Interviewer: Which surface of the target does this antibody Fv cover?

Designer: It covers a helical face of ribosomal protein L13 from Clostridium, where glutamates lie among aromatic side chains, along with the neighbouring strands and the N-terminus. All structures and binding outcomes here are computational estimates, not measurements.

Interviewer: The target sequence is: MSNDVNIILEKIKMSPKVRSGNDLIVVLSSNAVKLSTERFNEAVEYIWECKLVKILKVERRGIYIAKIYVDVTT

The starting VH and VL sequences are: VH: QVQLVQSGAEVKKPGASVKVSCKASGYSITDYRTHWVRQAPGQGLEWMGWIFAYYGETNYAQKVQGRVTMTADTSTSTAYMDLRSLRSDDTAVYYCARIGILSISDVWGQGTTVTVSS VL: DIVMTQTPLSLSVTPGQPASISCKSSQSLNHYFLGNLLYWYLQKPGQPPQLLIYEASNRDSGVPDRFSGSGSGTDFTLKISRVEAEDVGIYYCMQGLQPPKTFGQGTKVEIK

The two are predicted to dock like this:
Amino acid sequence: MSNDVNIILEKIKMSPKVRSGNDLIVVLSSNAVKLSTERFNEAVEYIWECKLVKILKVERRGIYIAKIYVDVTT
Amino acid sequence: QVQLVQSGAEVKKPGASVKVSCKASGYSITDYRTHWVRQAPGQGLEWMGWIFAYYGETNYAQKVQGRVTMTADTSTSTAYMDLRSLRSDDTAVYYCARIGILSISDVWGQGTTVTVSS
Amino acid sequence: DIVMTQTPLSLSVTPGQPASISCKSSQSLNHYFLGNLLYWYLQKPGQPPQLLIYEASNRDSGVPDRFSGSGSGTDFTLKISRVEAEDVGIYYCMQGLQPPKTFGQGTKVEIK
């Protein structure tokens, strides 16, 4: 878990931030990281369970998570 | 075709151990956590823990902490649950499962009946 | 741990009649953006549990539209508009909000 999670967390940290009102949002596609779709999905499940970042929204393609929307506002 | 196939029924005496196998077909157990859930006769489902085989990482329910070991063999895509120091209240059907909350990716094994009696 | 309480524990239904199952959680299951993280499973006789409803109200793929989920916060309901023989089994609610994942006690549905 920790390596896959760290790959995602580092990608969020280095991603462009979009301002929406007072919120700062990262949109992360599953294909933006060097993980299989399945590994990305499982790592996102874990990130959500452990509340490692504030996941606002997910977009699915079939049963798989295709994108996550993350609030990075401090 | 995605499925989980478990080992057959077991009858054990109090104090023994049981090891249940769970083979994944149609996907690799390195891609998902494998959860274990049991169901005592006439009772509900009880979550026992998970293993993430890619890292060998585990998380156990407090009720079984210290008596359970979850392992995996990635070359055969097979997860294992070893429950030690069996008691009569460990009598249950044991399920392995892939559970998806955000991804909606549930897959359940057929169950393994473990009976603990003297 | 979040405690999940189901009522009734047993339900006997005439074929073609509706059924309703309640699930209460000890804490709100509402996530502001993800919705209510409440899941319904059906365990048919001799089979493992199968997912019916995810996030309180969404039917899983292939689940007939006679099944519907509703509710929010701590109070949730599964309804079967017309019970059929194939709907016999034990129904469980489960919360996905926080570990450990916890299930209700189950509701056995049978045909009378």

Numbering runs sequentially along each chain, and binder residues carry a VH or VL label. Will VL Leu37 to Tyr let the binder engage the target more strongly?

Designer: No, predicted binding is far weaker. This CDR-L1 leucine rests against target Trp48, while the mutant has no reliable pose. Tyrosine may be too bulky for that space.

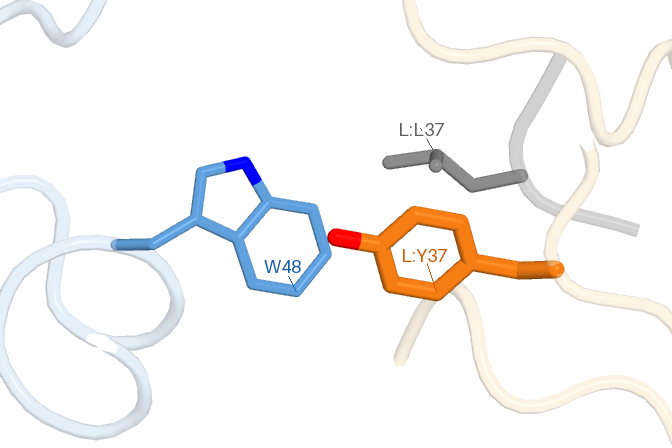
VL Leu37 to Tyr beside target Trp48, with the old side chain gray, the new one orange and target residues blue. Dashes in these pictures mark polar contacts in a single prediction; the text counts only contacts that most of the models share.

Interviewer: Does VH Arg33 to Lys improve complementarity?

Designer: No, modelled binding worsens sharply. In CDR-H1, the arginine touches target Met1 and forms salt bridges with Glu42 and Glu49. The lysine mutant cannot be placed with confidence, so keeping the positive charge is apparently not enough.

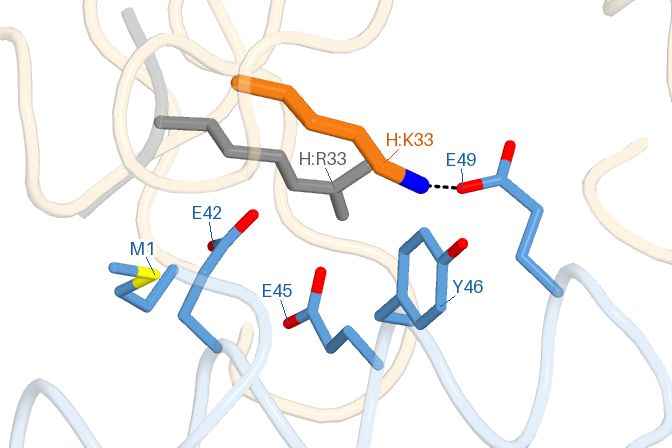
VH Arg33 to Lys, with target Met1, Glu42, Glu45, Tyr46 and Glu49.

Interviewer: Is VH Ile101 to Asp a downgrade from the parent sequence, our best so far?

Designer: Yes, a large predicted downgrade. This CDR-H3 residue hydrogen-bonds through its backbone to target Glu45. The mutant's contacts are uncertain, but an added carboxylate would plausibly repel that glutamate.

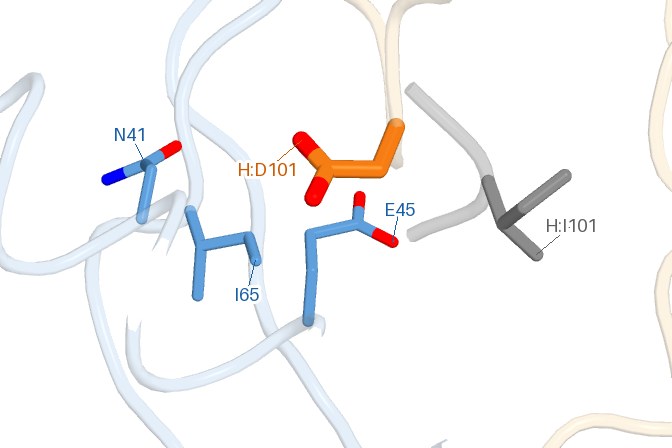
VH Ile101 to Asp, overlaid on the parent pose, with target Asn41, Glu45 and Ile65.

Interviewer: Will VH Tyr55 to Asn strengthen engagement?

Designer: No, it is expected to weaken greatly. The CDR-H2 tyrosine lies against target Met1, Asn3 and Asp4, hydrogen-bonding to the last two. Asparagine yields no dependable pose, perhaps because it lacks the ring's reach and surface.

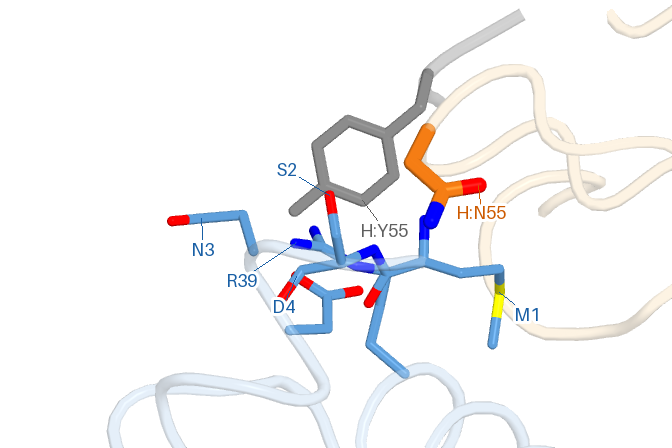
VH Tyr55 to Asn, overlaid on the parent pose, with target Met1, Asn3 and Asp4.

Interviewer: Does VH Tyr55 to Lys improve the fit?

Designer: No, computed binding is far worse, with no clear placement. Lysine offers length and a charge opposite to target Asp4, but these seem a poor exchange for tyrosine's packing and hydrogen bonds.

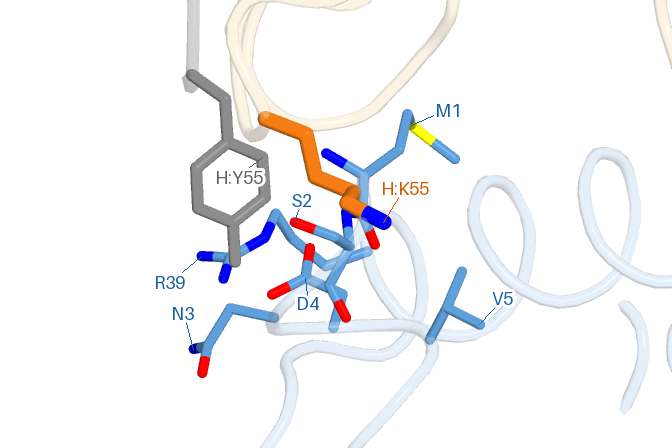
VH Tyr55 to Lys, overlaid on the parent pose, with target Met1, Asn3, Asp4 and Val5.

Interviewer: Should VL Phe33 to Ile count as a downgrade?

Designer: Yes, predicted binding is worse. The CDR-L1 phenylalanine meets Leu56 on a target strand, and the mutant's arrangement is unresolved. Isoleucine is also hydrophobic, so the ring's shape or reach may matter.

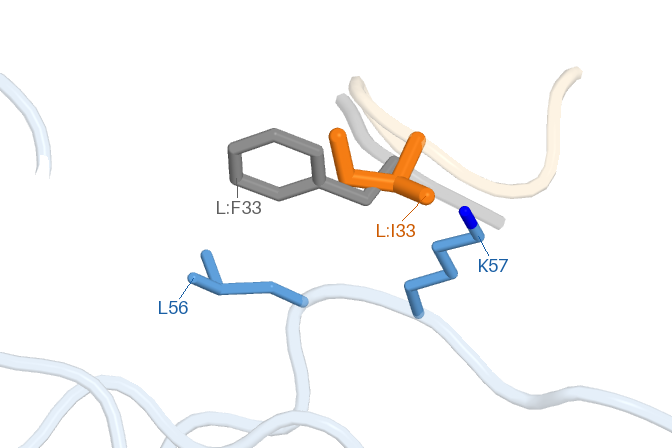
VL Phe33 to Ile, with target Leu56 and Lys57.

Interviewer: Will VL Gly96 to Asn give a stronger hold?

Designer: No, the modelled hold is much weaker. This CDR-L3 glycine only grazes target Trp48, and the mutant has no trustworthy pose, so contacts explain little. The loop may need glycine's small size or backbone freedom.

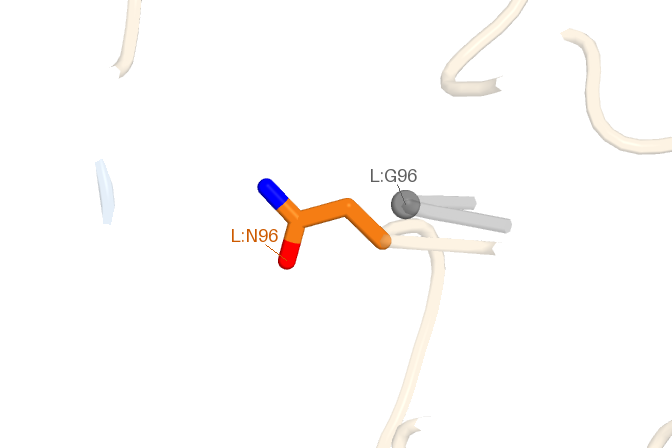
VL Gly96 to Asn, overlaid on the parent pose, with no target residue close enough to draw.

Interviewer: Does VH Leu102 to Tyr make the surfaces more complementary?

Designer: No, predicted binding falls steeply. The CDR-H3 leucine nestles among target Glu45, Trp48 and Ile65, while its backbone hydrogen-bonds to Glu45 and Arg60. Where tyrosine would settle is unclear, but its larger ring could displace that backbone.

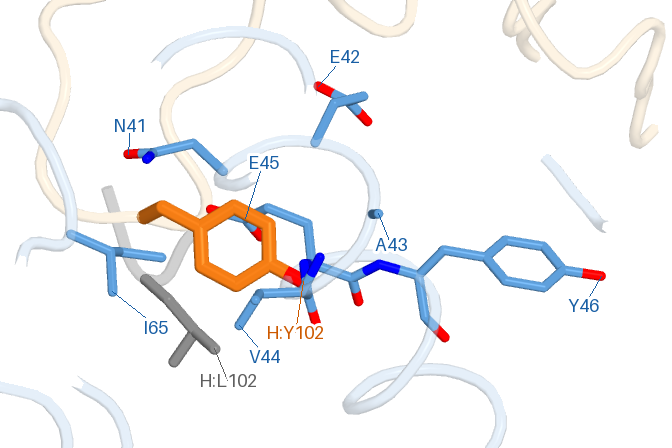
VH Leu102 to Tyr, overlaid on the parent pose, with target Asn41, Val44, Glu45 and Ile65.

Interviewer: Is VH Tyr54 to Arg a step down?

Designer: No, it is a predicted upgrade and joins the parent sequence. Both side chains reach from CDR-H2 to target Arg39, although arginine brings like charges together. Elsewhere, VL Pro99 gains contact with target Glu49. The local contacts do not explain the gain, though the generally acidic surroundings may favor a positive charge.

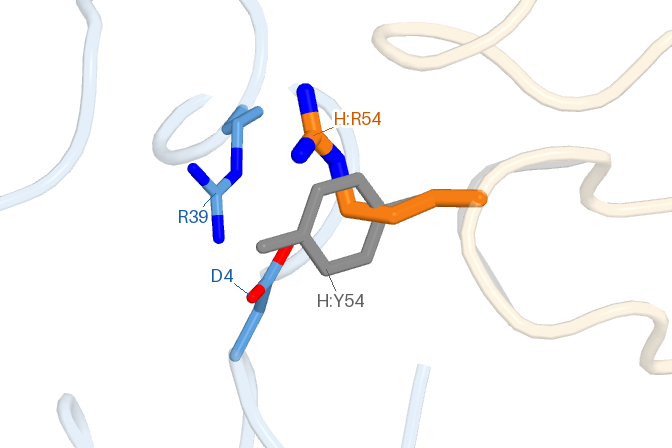
VH Tyr54 to Arg, with target Asp4 and Arg39.

Interviewer: Will VH Tyr55 to Thr help this new parent engage more strongly?

Designer: No, computed binding is far weaker. Tyrosine still packs and hydrogen-bonds with target Asn3 and Asp4, whereas threonine leaves the pose in doubt. Together with asparagine and lysine, this suggests that the aromatic ring matters.

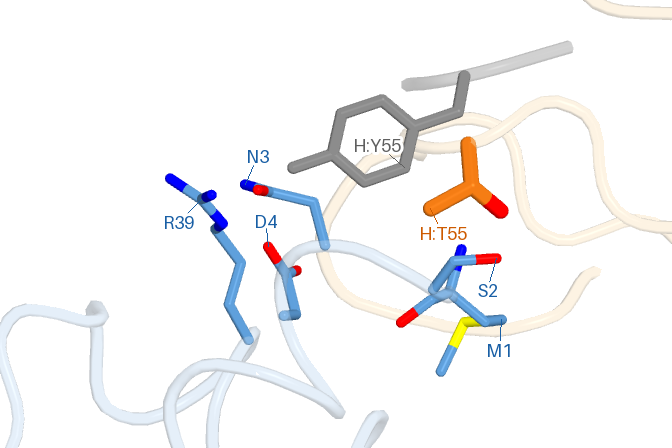
VH Tyr55 to Thr, overlaid on the parent pose, with target Met1, Asn3 and Asp4.

Interviewer: Does VL Asp60 to Phe improve the interface?

Designer: No, predicted binding is about the same, so aspartate stays. It has no consistent target contact from CDR-L2, while phenylalanine reaches Ile63 in a target loop. An extra hydrophobic contact does not necessarily bring a benefit.

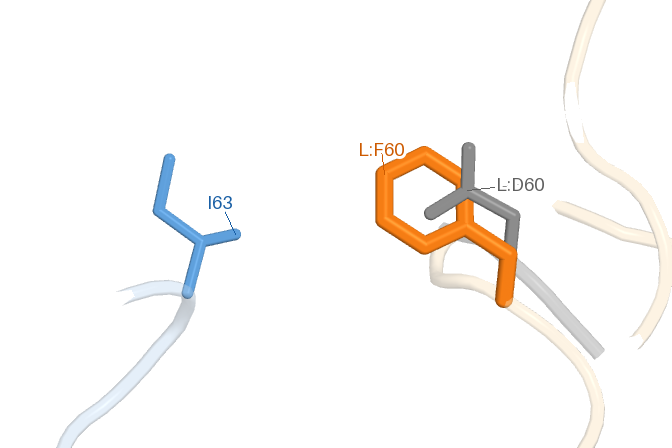
VL Asp60 to Phe, with target Ile63.

Interviewer: Would VH Leu102 to Asn be a downgrade?

Designer: Yes, a severe one in the predictions, with no convincing pose. Asparagine is close to leucine in size but polar, which probably suits target Trp48 and Ile65 poorly. Given the tyrosine result, both size and hydrophobicity seem important.

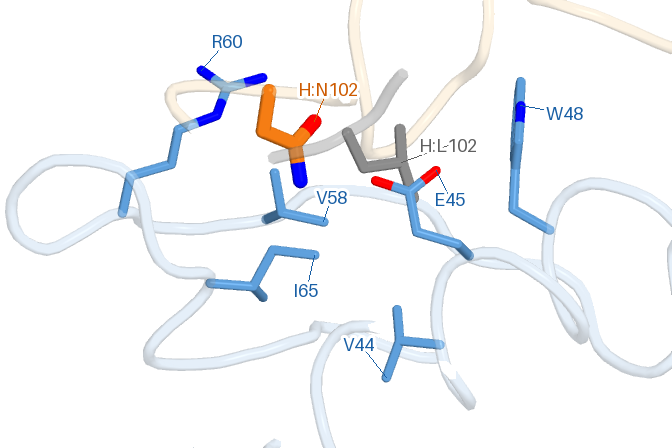
VH Leu102 to Asn, overlaid on the parent pose, with target Glu45, Trp48, Arg60 and Ile65.

Interviewer: Will VL His31 to Tyr make the binder engage more strongly?

Designer: Yes, far more strongly by prediction, and the substitution is carried forward. Both CDR-L1 rings lie against target Trp48, but tyrosine may cover the indole better. VH Trp50 gains a hydrogen bond to target Glu49, VH Glu57 gains one to target Tyr46, and VH Phe52 meets target Glu42. VH Tyr55 loses its packing against target Asn3 and Asp4, so the benefit may involve a wider resettling.

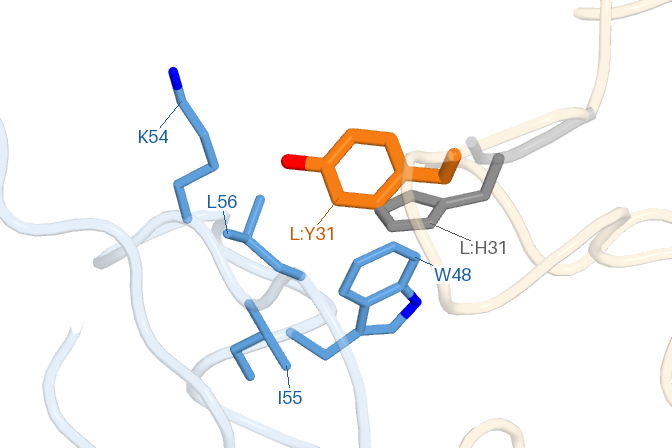
VL His31 to Tyr, with target Trp48, Lys54, Ile55 and Leu56.

Interviewer: Does VH Arg33 to Ser improve complementarity?

Designer: Yes, modelled binding improves, and this mutant becomes the parent sequence. Serine gives up the salt bridges to target Glu42 and Glu49 and only brushes Glu42. VH Tyr32 gains a backbone hydrogen bond to that residue, and VH Trp50 reaches target Cys50.

Against that, VH Asp31 approaches the like charge of target Glu42. VH Tyr55 and VH Glu57 lose hydrogen bonds to target Asp4 and Tyr46, respectively, and VH Leu102 leaves target Ile65. A small residue may let its neighbours settle in a way lysine cannot, although the lysine mutant has a different parent.

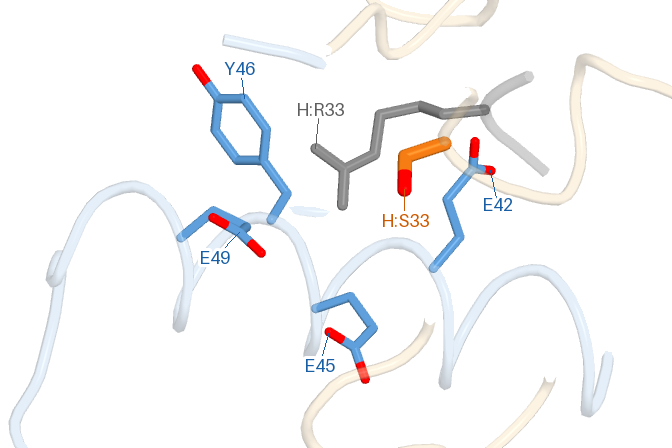
VH Arg33 to Ser, with target Glu42, Glu45, Tyr46 and Glu49.

Interviewer: Should VH Gly100 to Ser be considered a downgrade?

Designer: No, it is essentially a lateral move in predicted binding, so glycine stays. Serine turns a glancing CDR-H3 contact with target Glu45 into packing, while VH Leu102 and VH Ile104 pick up target Ile65 and Ile63, respectively. VH Tyr32 loses its contact with target Glu38 and its backbone hydrogen bond to Glu42, which may cancel those gains.

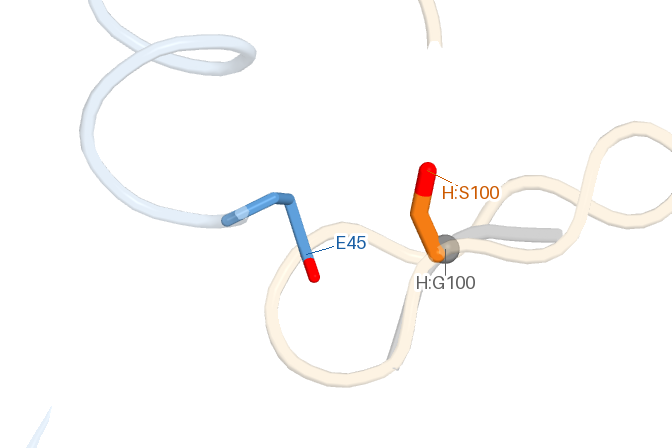
VH Gly100 to Ser, with target Glu45.

Interviewer: Which design comes out best overall?

Designer: The one combining VH Tyr54 to Arg, VL His31 to Tyr and VH Arg33 to Ser. It has a confidently modelled interface and is predicted to bind far better than the start.

Its sequences are: VH: QVQLVQSGAEVKKPGASVKVSCKASGYSITDYSTHWVRQAPGQGLEWMGWIFARYGETNYAQKVQGRVTMTADTSTSTAYMDLRSLRSDDTAVYYCARIGILSISDVWGQGTTVTVSS VL: DIVMTQTPLSLSVTPGQPASISCKSSQSLNYYFLGNLLYWYLQKPGQPPQLLIYEASNRDSGVPDRFSGSGSGTDFTLKISRVEAEDVGIYYCMQGLQPPKTFGQGTKVEIK

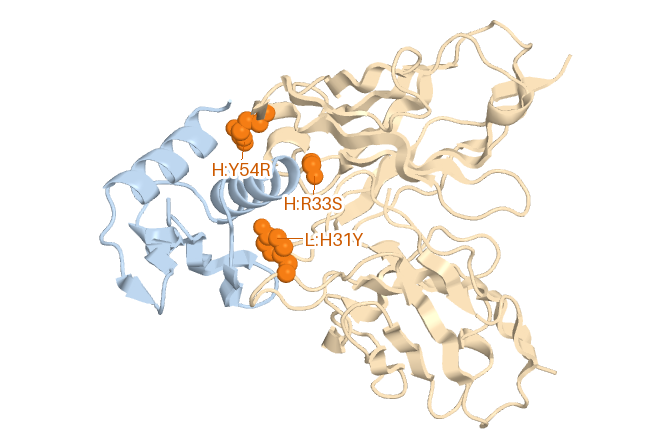
The whole final complex, with the target pale blue, the binder pale orange and side chains that differ from the start as orange spheres.

Interviewer: What does this target want from a binder?

Designer: The predictions favor well-fitted aromatic and hydrophobic side chains around target Trp48, namely VL Tyr31, VL Leu37 and VH Leu102, with VL Gly96 left small. They also favor a ring at VL Phe33, beside target Leu56.

Along the helix, the backbone from VH Ile101 to VH Ser103 hydrogen-bonds to target Glu45, while VH Trp50, VH Phe52 and VH Tyr55 gather around target Tyr46. Serine is preferred at VH position 33 and arginine at VH position 54, where it forms a salt bridge with target Glu42 in the final model.

The predictions argue against an acid at VH position 101, lysine at VH position 33, swapping either tested leucine for a ring, making VH Leu102 polar, or removing the ring of VH Tyr55. Overall, they seem to reward side chains that fit more than added contacts or retained salt bridges.